Reading a nanobody interface on a Roadblock/LAMTOR2 protein

The target, a Roadblock/LAMTOR2 domain-containing protein from Methanomicrobiales: MLPDGVSLGRLQGPLAALATISPRFTGAVRIDGSGGTGFVLVQGGNPYAAVYQATGENLVLNGDEAYRYLLDRPSLDYELIAYTSEETGAARAVSEEIGCLMSGDGAGPAASAGSLSAGCLEHIARQPGVIAVSVFHEGFALQSLGSADFEQVAAVAEDLLRAGTRITGDMDMGDLSQVILETPVGKLIIAPYRDLSVCVLAKPGANLGLIRLSIRGMQDQAP

The starting nanobody: EVQLLESGGGLVQAGDSLRLSCAASGRTSSITAVGWFRQAPGKEREFVAAIILSLNLLYYADSVKGRFTISRDNAKNTVYLQMNSLKPEDTAIYYCAADVSEILSLKFSPGDYDYWGQGTQVTVSS

Here is the predicted structure of the unmutated complex.
């Protein structure tokens, strides 16, 4: 019924972890474990259909109710199945037929984080001179574009934001908007956004004004 | 620096179980994930299982799913690989590896891991 797709692996853990490890995932999360069976369908990090039936229960949860229940589980056994655009279209058609579509965009933590970062990160990355861009949460990259070692950047960026916030607070300057490091070999721009941090690595000749406008566009965007 | 020490290997018969341990020491707070790999004679080192610690997310190679289980003991800084229903094909040197990258993703290649133990031999006879 659903497309076969391509398995990316079998996982055991909270469903919310998917937003961290694959924030733009497109495909099916097949849930199969001792507690029950079901699936969640996702496009670009946005869940749009869900089904779950607990073992020994007659009632099948569908849509938003299934997704919320699955998000609340501390651990699930699941398999990630990647879909192409064509397979996604087929999966949506099946979901309409069996009535498991979620209302709205299914704005769970994964969908919310993925939606906010995906298009905006790509726009920032296309600015002249940008080497790499990443979004972090508590020192962990949620999504990155470009070729750079964000491992070291994430640790430093969180420390710099914390220090900057302390300084602006001590001086009664309002909320910190950006931290900019400029060196002969590059520029590093770090900005808070809601519960996240954005970091941009750029060449020495990059136009800071254009990069800052792109970051501001992300910060101002209602997803 | 991080140091890893595997233990628990040995010679067993097909169908038996073994539990491997990977004890971490040094800067263990920098570890974001622990993986198990194995290398059979004449073959390349291949992925077996891993855990992303902060997410409590476990993942497995297809060849070992349902038979092997990875787990951890936070108090002892130790990760375990429980290997059930062992087959002669599971014969290999088993290595644990630590990822200290702050990028959390599914990592299947030896090159994705920064620190390695010396390995422990598992031999499964017919």

The site includes target strand residues R10, L11 and Q12 and a helix bearing A17, T20 and I21. The binder meets it mainly through CDR2 and CDR3, numbered sequentially here rather than by an antibody scheme. All structures and binding effects below are computed, not measured. Each trial is compared with the template, the best design so far.

First, a quick check on L58K/S105R: gain, loss or wash? Prediction: a gain. In CDR2, K58 keeps the leucine's packing and backbone hydrogen bond with target Q12. In CDR3, R105 only grazes target I21, as the serine did. The pose shifts, but these contacts do not explain the gain. Both swaps enter the template.

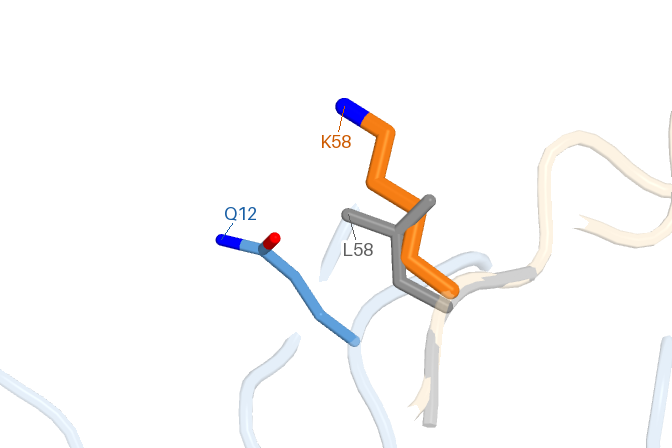
L58K beside target Q12, with the old side chain gray, the new one orange and target residues blue. The close-ups each come from a single predicted structure, whose polar contacts are dashed; the text counts only contacts that most of the models share.

Is L55I/L57N worth making? Prediction: probably not; binding falls sharply. In the template, L55 rests on target A17 and T20, and L57 on L11, A17 and I21. The variant has no reliable pose. Polar asparagine may suit this greasy patch poorly, though either swap could be responsible.

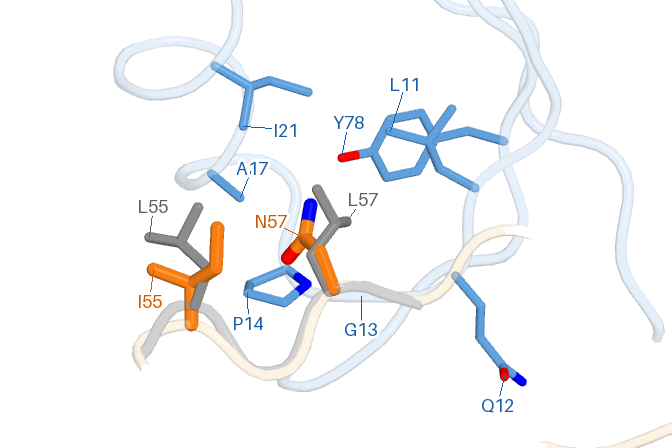
L55I/L57N laid onto the template's pose, near target L11, A17 and I21.

Suppose we introduce L57Y/L104V: what happens to binding? Prediction: it decreases greatly, and the binder cannot be placed with confidence. Tyrosine may crowd the space L57 fills, while valine may fall short of target T20, which L104 reaches from CDR3.

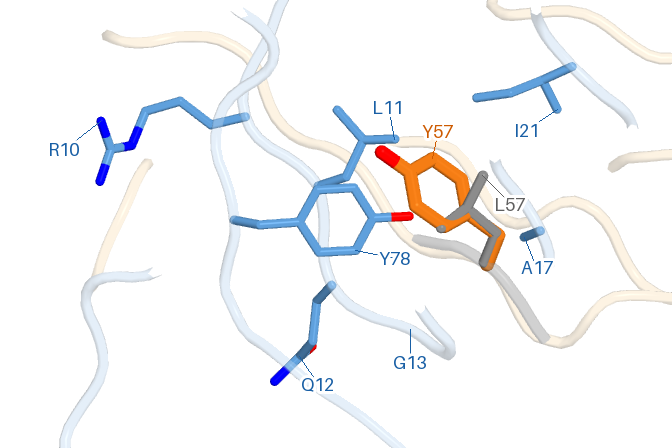
L57Y laid onto the template's pose, near target L11, A17 and I21.

With I52A/Y59M, does the binder hold on any differently? Prediction: yes, it loses much of its hold, and no dependable pose emerges. In CDR2, I52 only brushes target I21, while Y59 lies against L11. Trimming the first may remove loop support, and replacing the second gives up a flat packing surface.

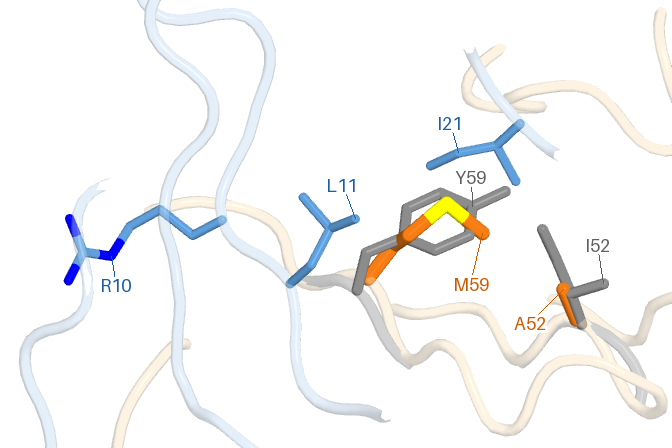
I52A/Y59M laid onto the template's pose, near target R10, L11 and I21.

Does L55I/L104I reduce affinity? Prediction: yes, it seems to drop steeply, leaving the pose uncertain. Both leucines pack against the target helix at T20. Isoleucine is just as greasy but branches closer to the backbone, so shape probably matters at one or both positions.

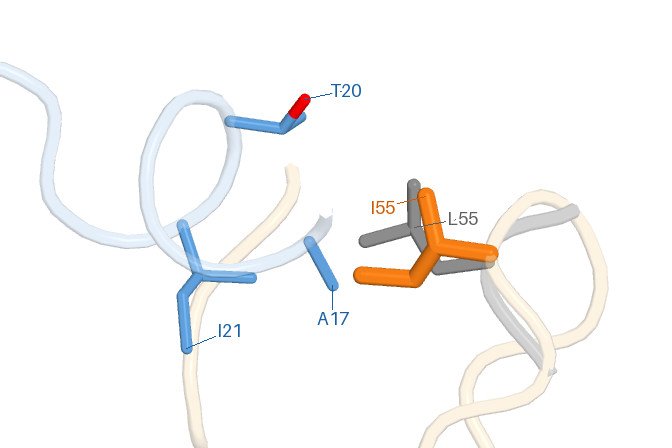
L55I laid onto the template's pose, near target A17, T20 and I21.

Is binding enhanced by N56R/L57I? Prediction: no, it is diminished. R56, like the asparagine, merely skims target Q12, G13 and P14. I57 keeps L11 and A17 and touches G13, but loses I21. That shorter reach is a plausible cause, though the swaps are not separated.

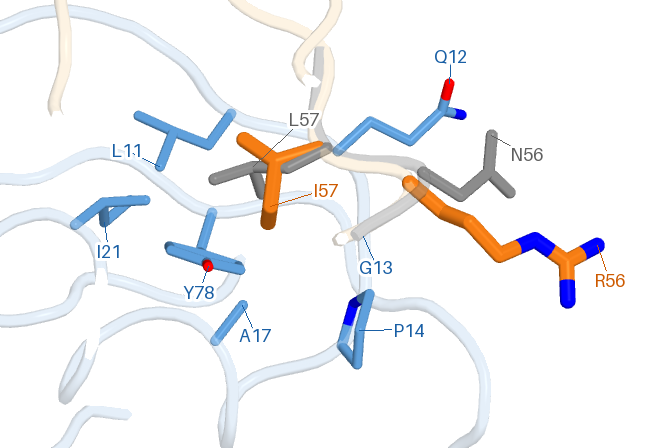
N56R/L57I with the template laid onto the new pose, near target L11, G13, A17 and I21.

What about L57K/L106A: gain, loss or wash? Prediction: a large loss, with no trustworthy pose. L57 and CDR3's L106 both cover target L11 and I21. A charge at one and a stub at the other would likely leave that hydrophobic surface poorly matched.

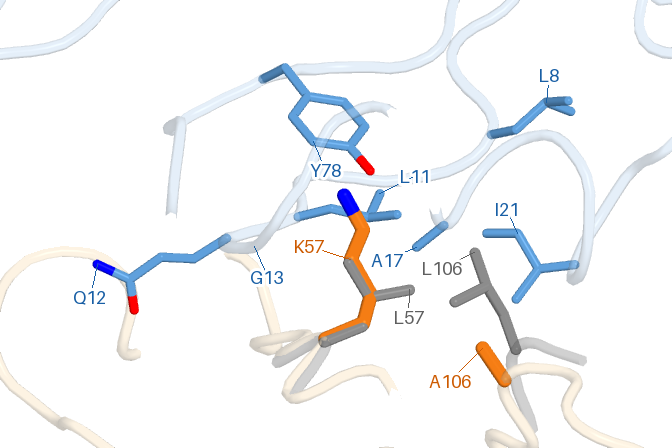
L57K/L106A laid onto the template's pose, near target L11, A17 and I21.

Would Y59K be worthwhile? Prediction: probably not; binding drops heavily and the pose becomes unreliable. This lone swap removes the ring lying on target L11 and puts a positive charge near R10. Either effect could hurt.

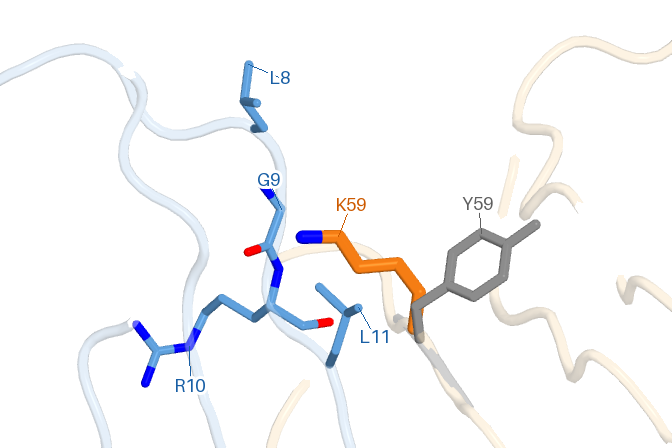
Y59K laid onto the template's pose, near target R10 and L11.

If we bring in L55I/L57V, what becomes of binding? Prediction: it decreases sharply, without a convincing pose. Both replacements branch near the backbone, and probably cannot reproduce the leucines' fit against target L11, A17, T20 and I21.

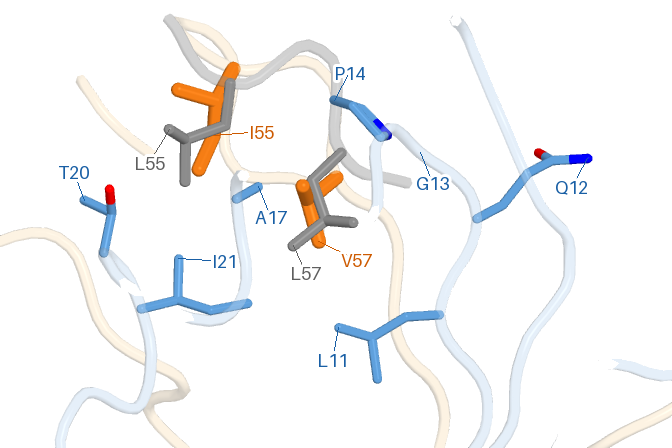
L55I/L57V near target L11, A17, T20 and I21.

Does A33E change the binder's grip? Prediction: yes, it holds on better. Neither alanine nor glutamate at this CDR1 position touches the target consistently. The pose shifts, but no direct contact explains the improvement. A33E joins the template.

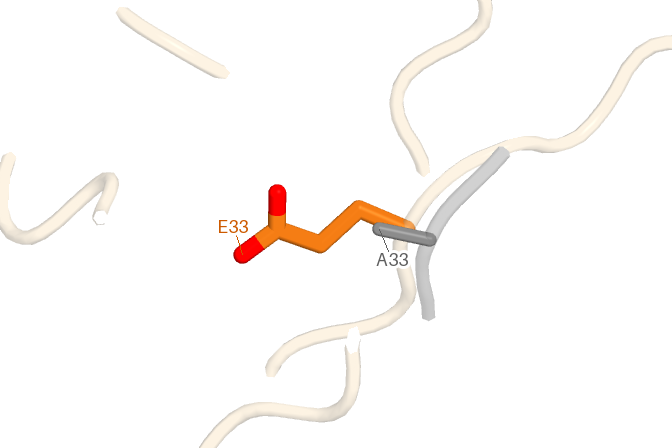
A33E, with no target residue close enough to be drawn.

Does K58L/L106H lower affinity? Prediction: yes, apparently by a lot, and the pose is unresolved. K58 bonds to target Q12 through its backbone, as leucine did in the starting design. Suspicion therefore leans toward the more polar histidine, which replaces L106 against target L11 and I21.

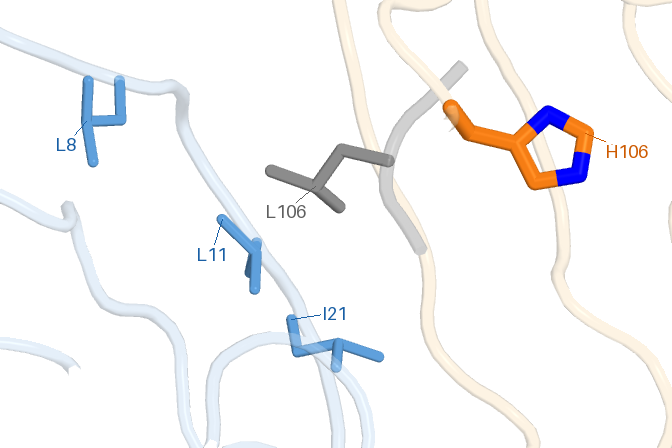
L106H laid onto the template's pose, near target L8, L11 and I21.

Does L55F enhance binding? Prediction: no, it is greatly diminished, and no firm pose is found. L55 fits against target A17 and T20, where a rigid ring may be too bulky. Hydrophobicity alone does not seem enough.

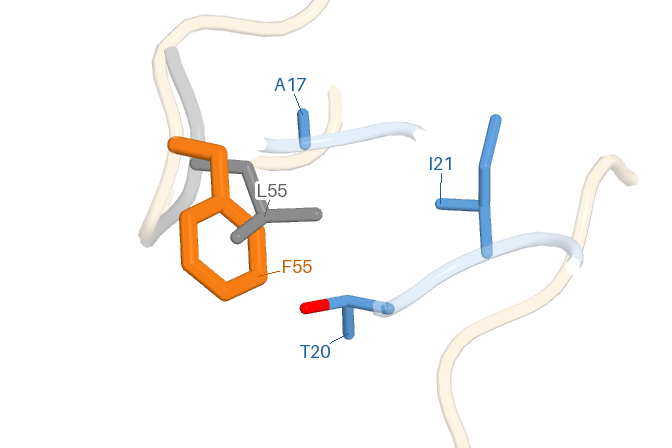
L55F laid onto the template's pose, near target A17, T20 and I21.

Now I103F/F108Y: gain, loss or wash? Prediction: a gain. In CDR3, I103 has no stable contact, whereas F103 settles against target A125, V130, I131, L145 and G146. F108 only grazes L8 and G9, while Y108, with its added hydroxyl, hydrogen-bonds to the L8 backbone.

Elsewhere, binder R105 and D112 gain hydrogen bonds to the backbones of target V130 and G129 respectively, and binder D114 forms a salt bridge with target K203. The broader interface plausibly helps, but neither swap can claim sole credit. Both are carried forward.

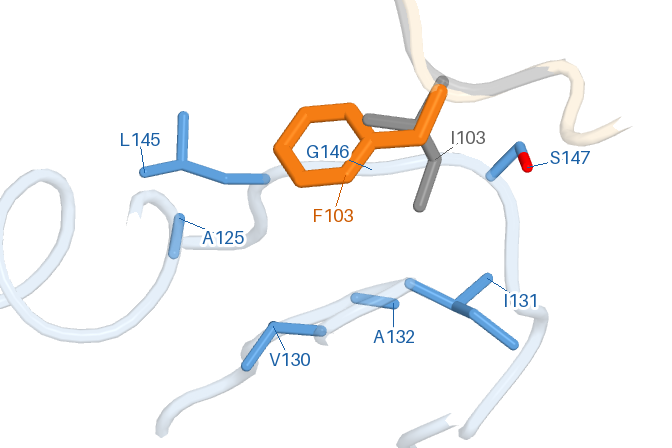
I103F with the template laid onto the new pose, near target A125, V130, I131, L145 and G146.

Is Y59K/V100T worth a try? Prediction: probably not; binding falls steeply. K59 still touches target L11, and CDR3 position 100 has no lasting contact before or after. But the pose shifts, binder D99 loses its salt bridge to target K203, and F103 leaves A125 and L145. Y59K's earlier result makes it the likelier cause.

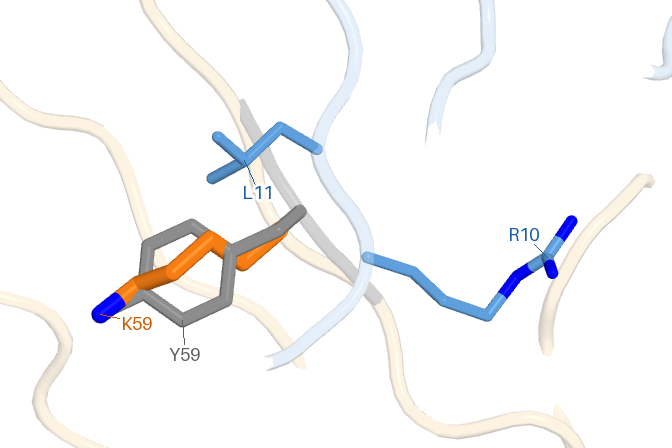
Y59K with the template laid onto the new pose, near target R10 and L11.

Say we introduce V34M/Y59K: how does binding respond? Prediction: it decreases greatly. CDR1 position 34 stays clear of the target with either residue. K59 again touches target L11, suggesting that contact alone cannot substitute for tyrosine's broad, uncharged ring.

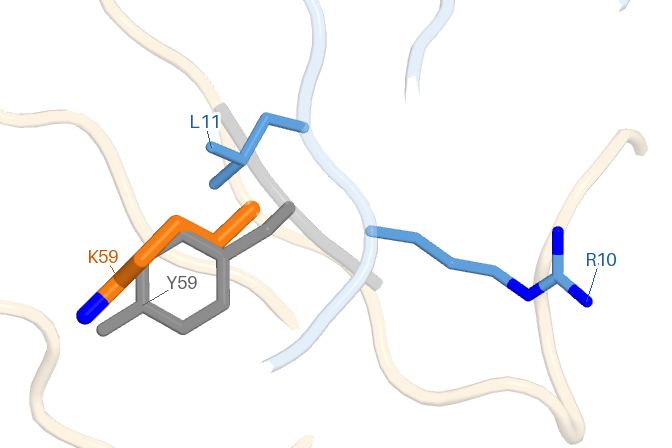
Y59K beside target R10 and L11.

With V34M alone, does the binder hold on differently? Prediction: yes, it loses hold, though less than with Y59K added. M34 makes no steady contact, yet binder F103 and R105 lose their packing on target A125, and R105 its bond to the Q127 backbone. This position usually faces the nanobody's core, so a longer side chain may disturb CDR3 indirectly.

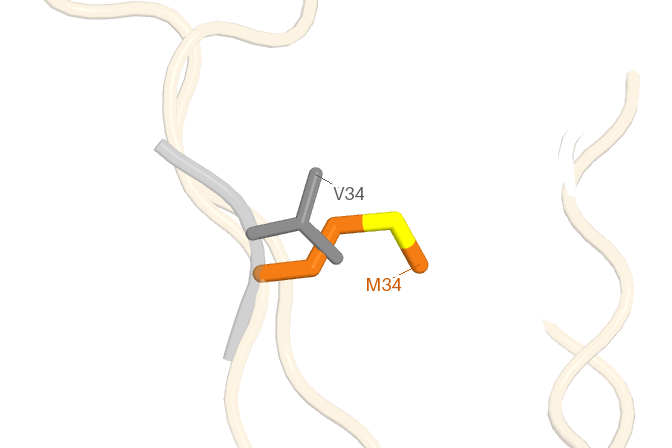
V34M, with no target residue near enough to be drawn.

Does N56D/F103E reduce affinity? Prediction: no, it seems about steady. D56 skims target Q12, G13 and P14 as before, while E103 gives up all of the ring's packing. Binder K58 gains packing on Q12, but the D99 salt bridge and R105's contacts with A125 disappear. The contacts do not explain so little change, and they caution against calling F103 essential. The template stays.

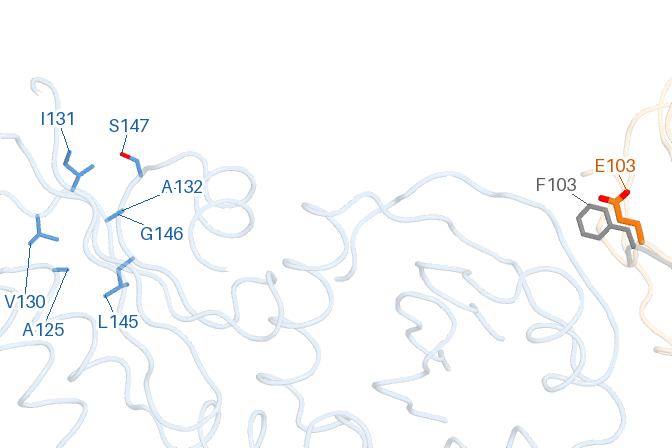
F103E near target A125, V130, I131, L145 and G146.

The best design carries A33E/L58K/I103F/S105R/F108Y. It has a confidently modelled interface and is predicted to bind far better than the start: EVQLLESGGGLVQAGDSLRLSCAASGRTSSITEVGWFRQAPGKEREFVAAIILSLNLKYYADSVKGRFTISRDNAKNTVYLQMNSLKPEDTAIYYCAADVSEFLRLKYSPGDYDYWGQGTQVTVSS

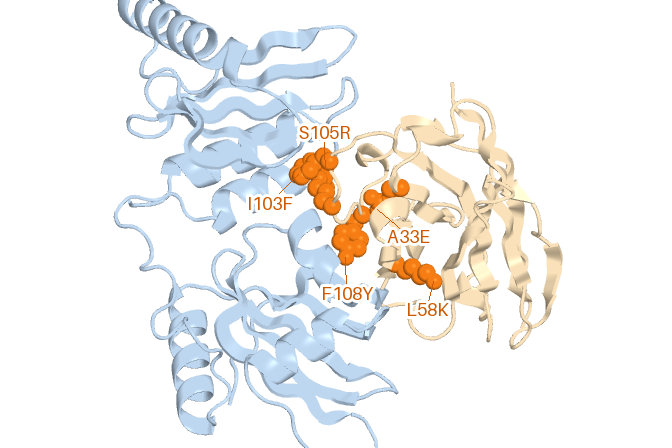
The final complex, with the target pale blue, the binder pale orange and side chains that differ from the start as orange spheres.

What, then, does this target want? The predictions favor close hydrophobic cover of its L11, A17, T20 and I21, supplied by binder leucines 55, 57, 104 and 106 and the ring of Y59. Lone swaps support this at 55 and 59, while the other positions rest on paired swaps. Alongside, position 58 bonds to target Q12 through its backbone, with either leucine or lysine.

Around that core, the predictions favor polar partners: binder Y108 for the target L8 backbone, R105 and D112 for the backbone from A125 to V130, D99 and D114 for K203, and framework D62 for R10. F103 fills a further hydrophobic patch but may be dispensable, and E33 helps without steady contact. The modelled results argue against reshaping, shrinking or charging the contact leucines, placing lysine at 59, or putting methionine at 34.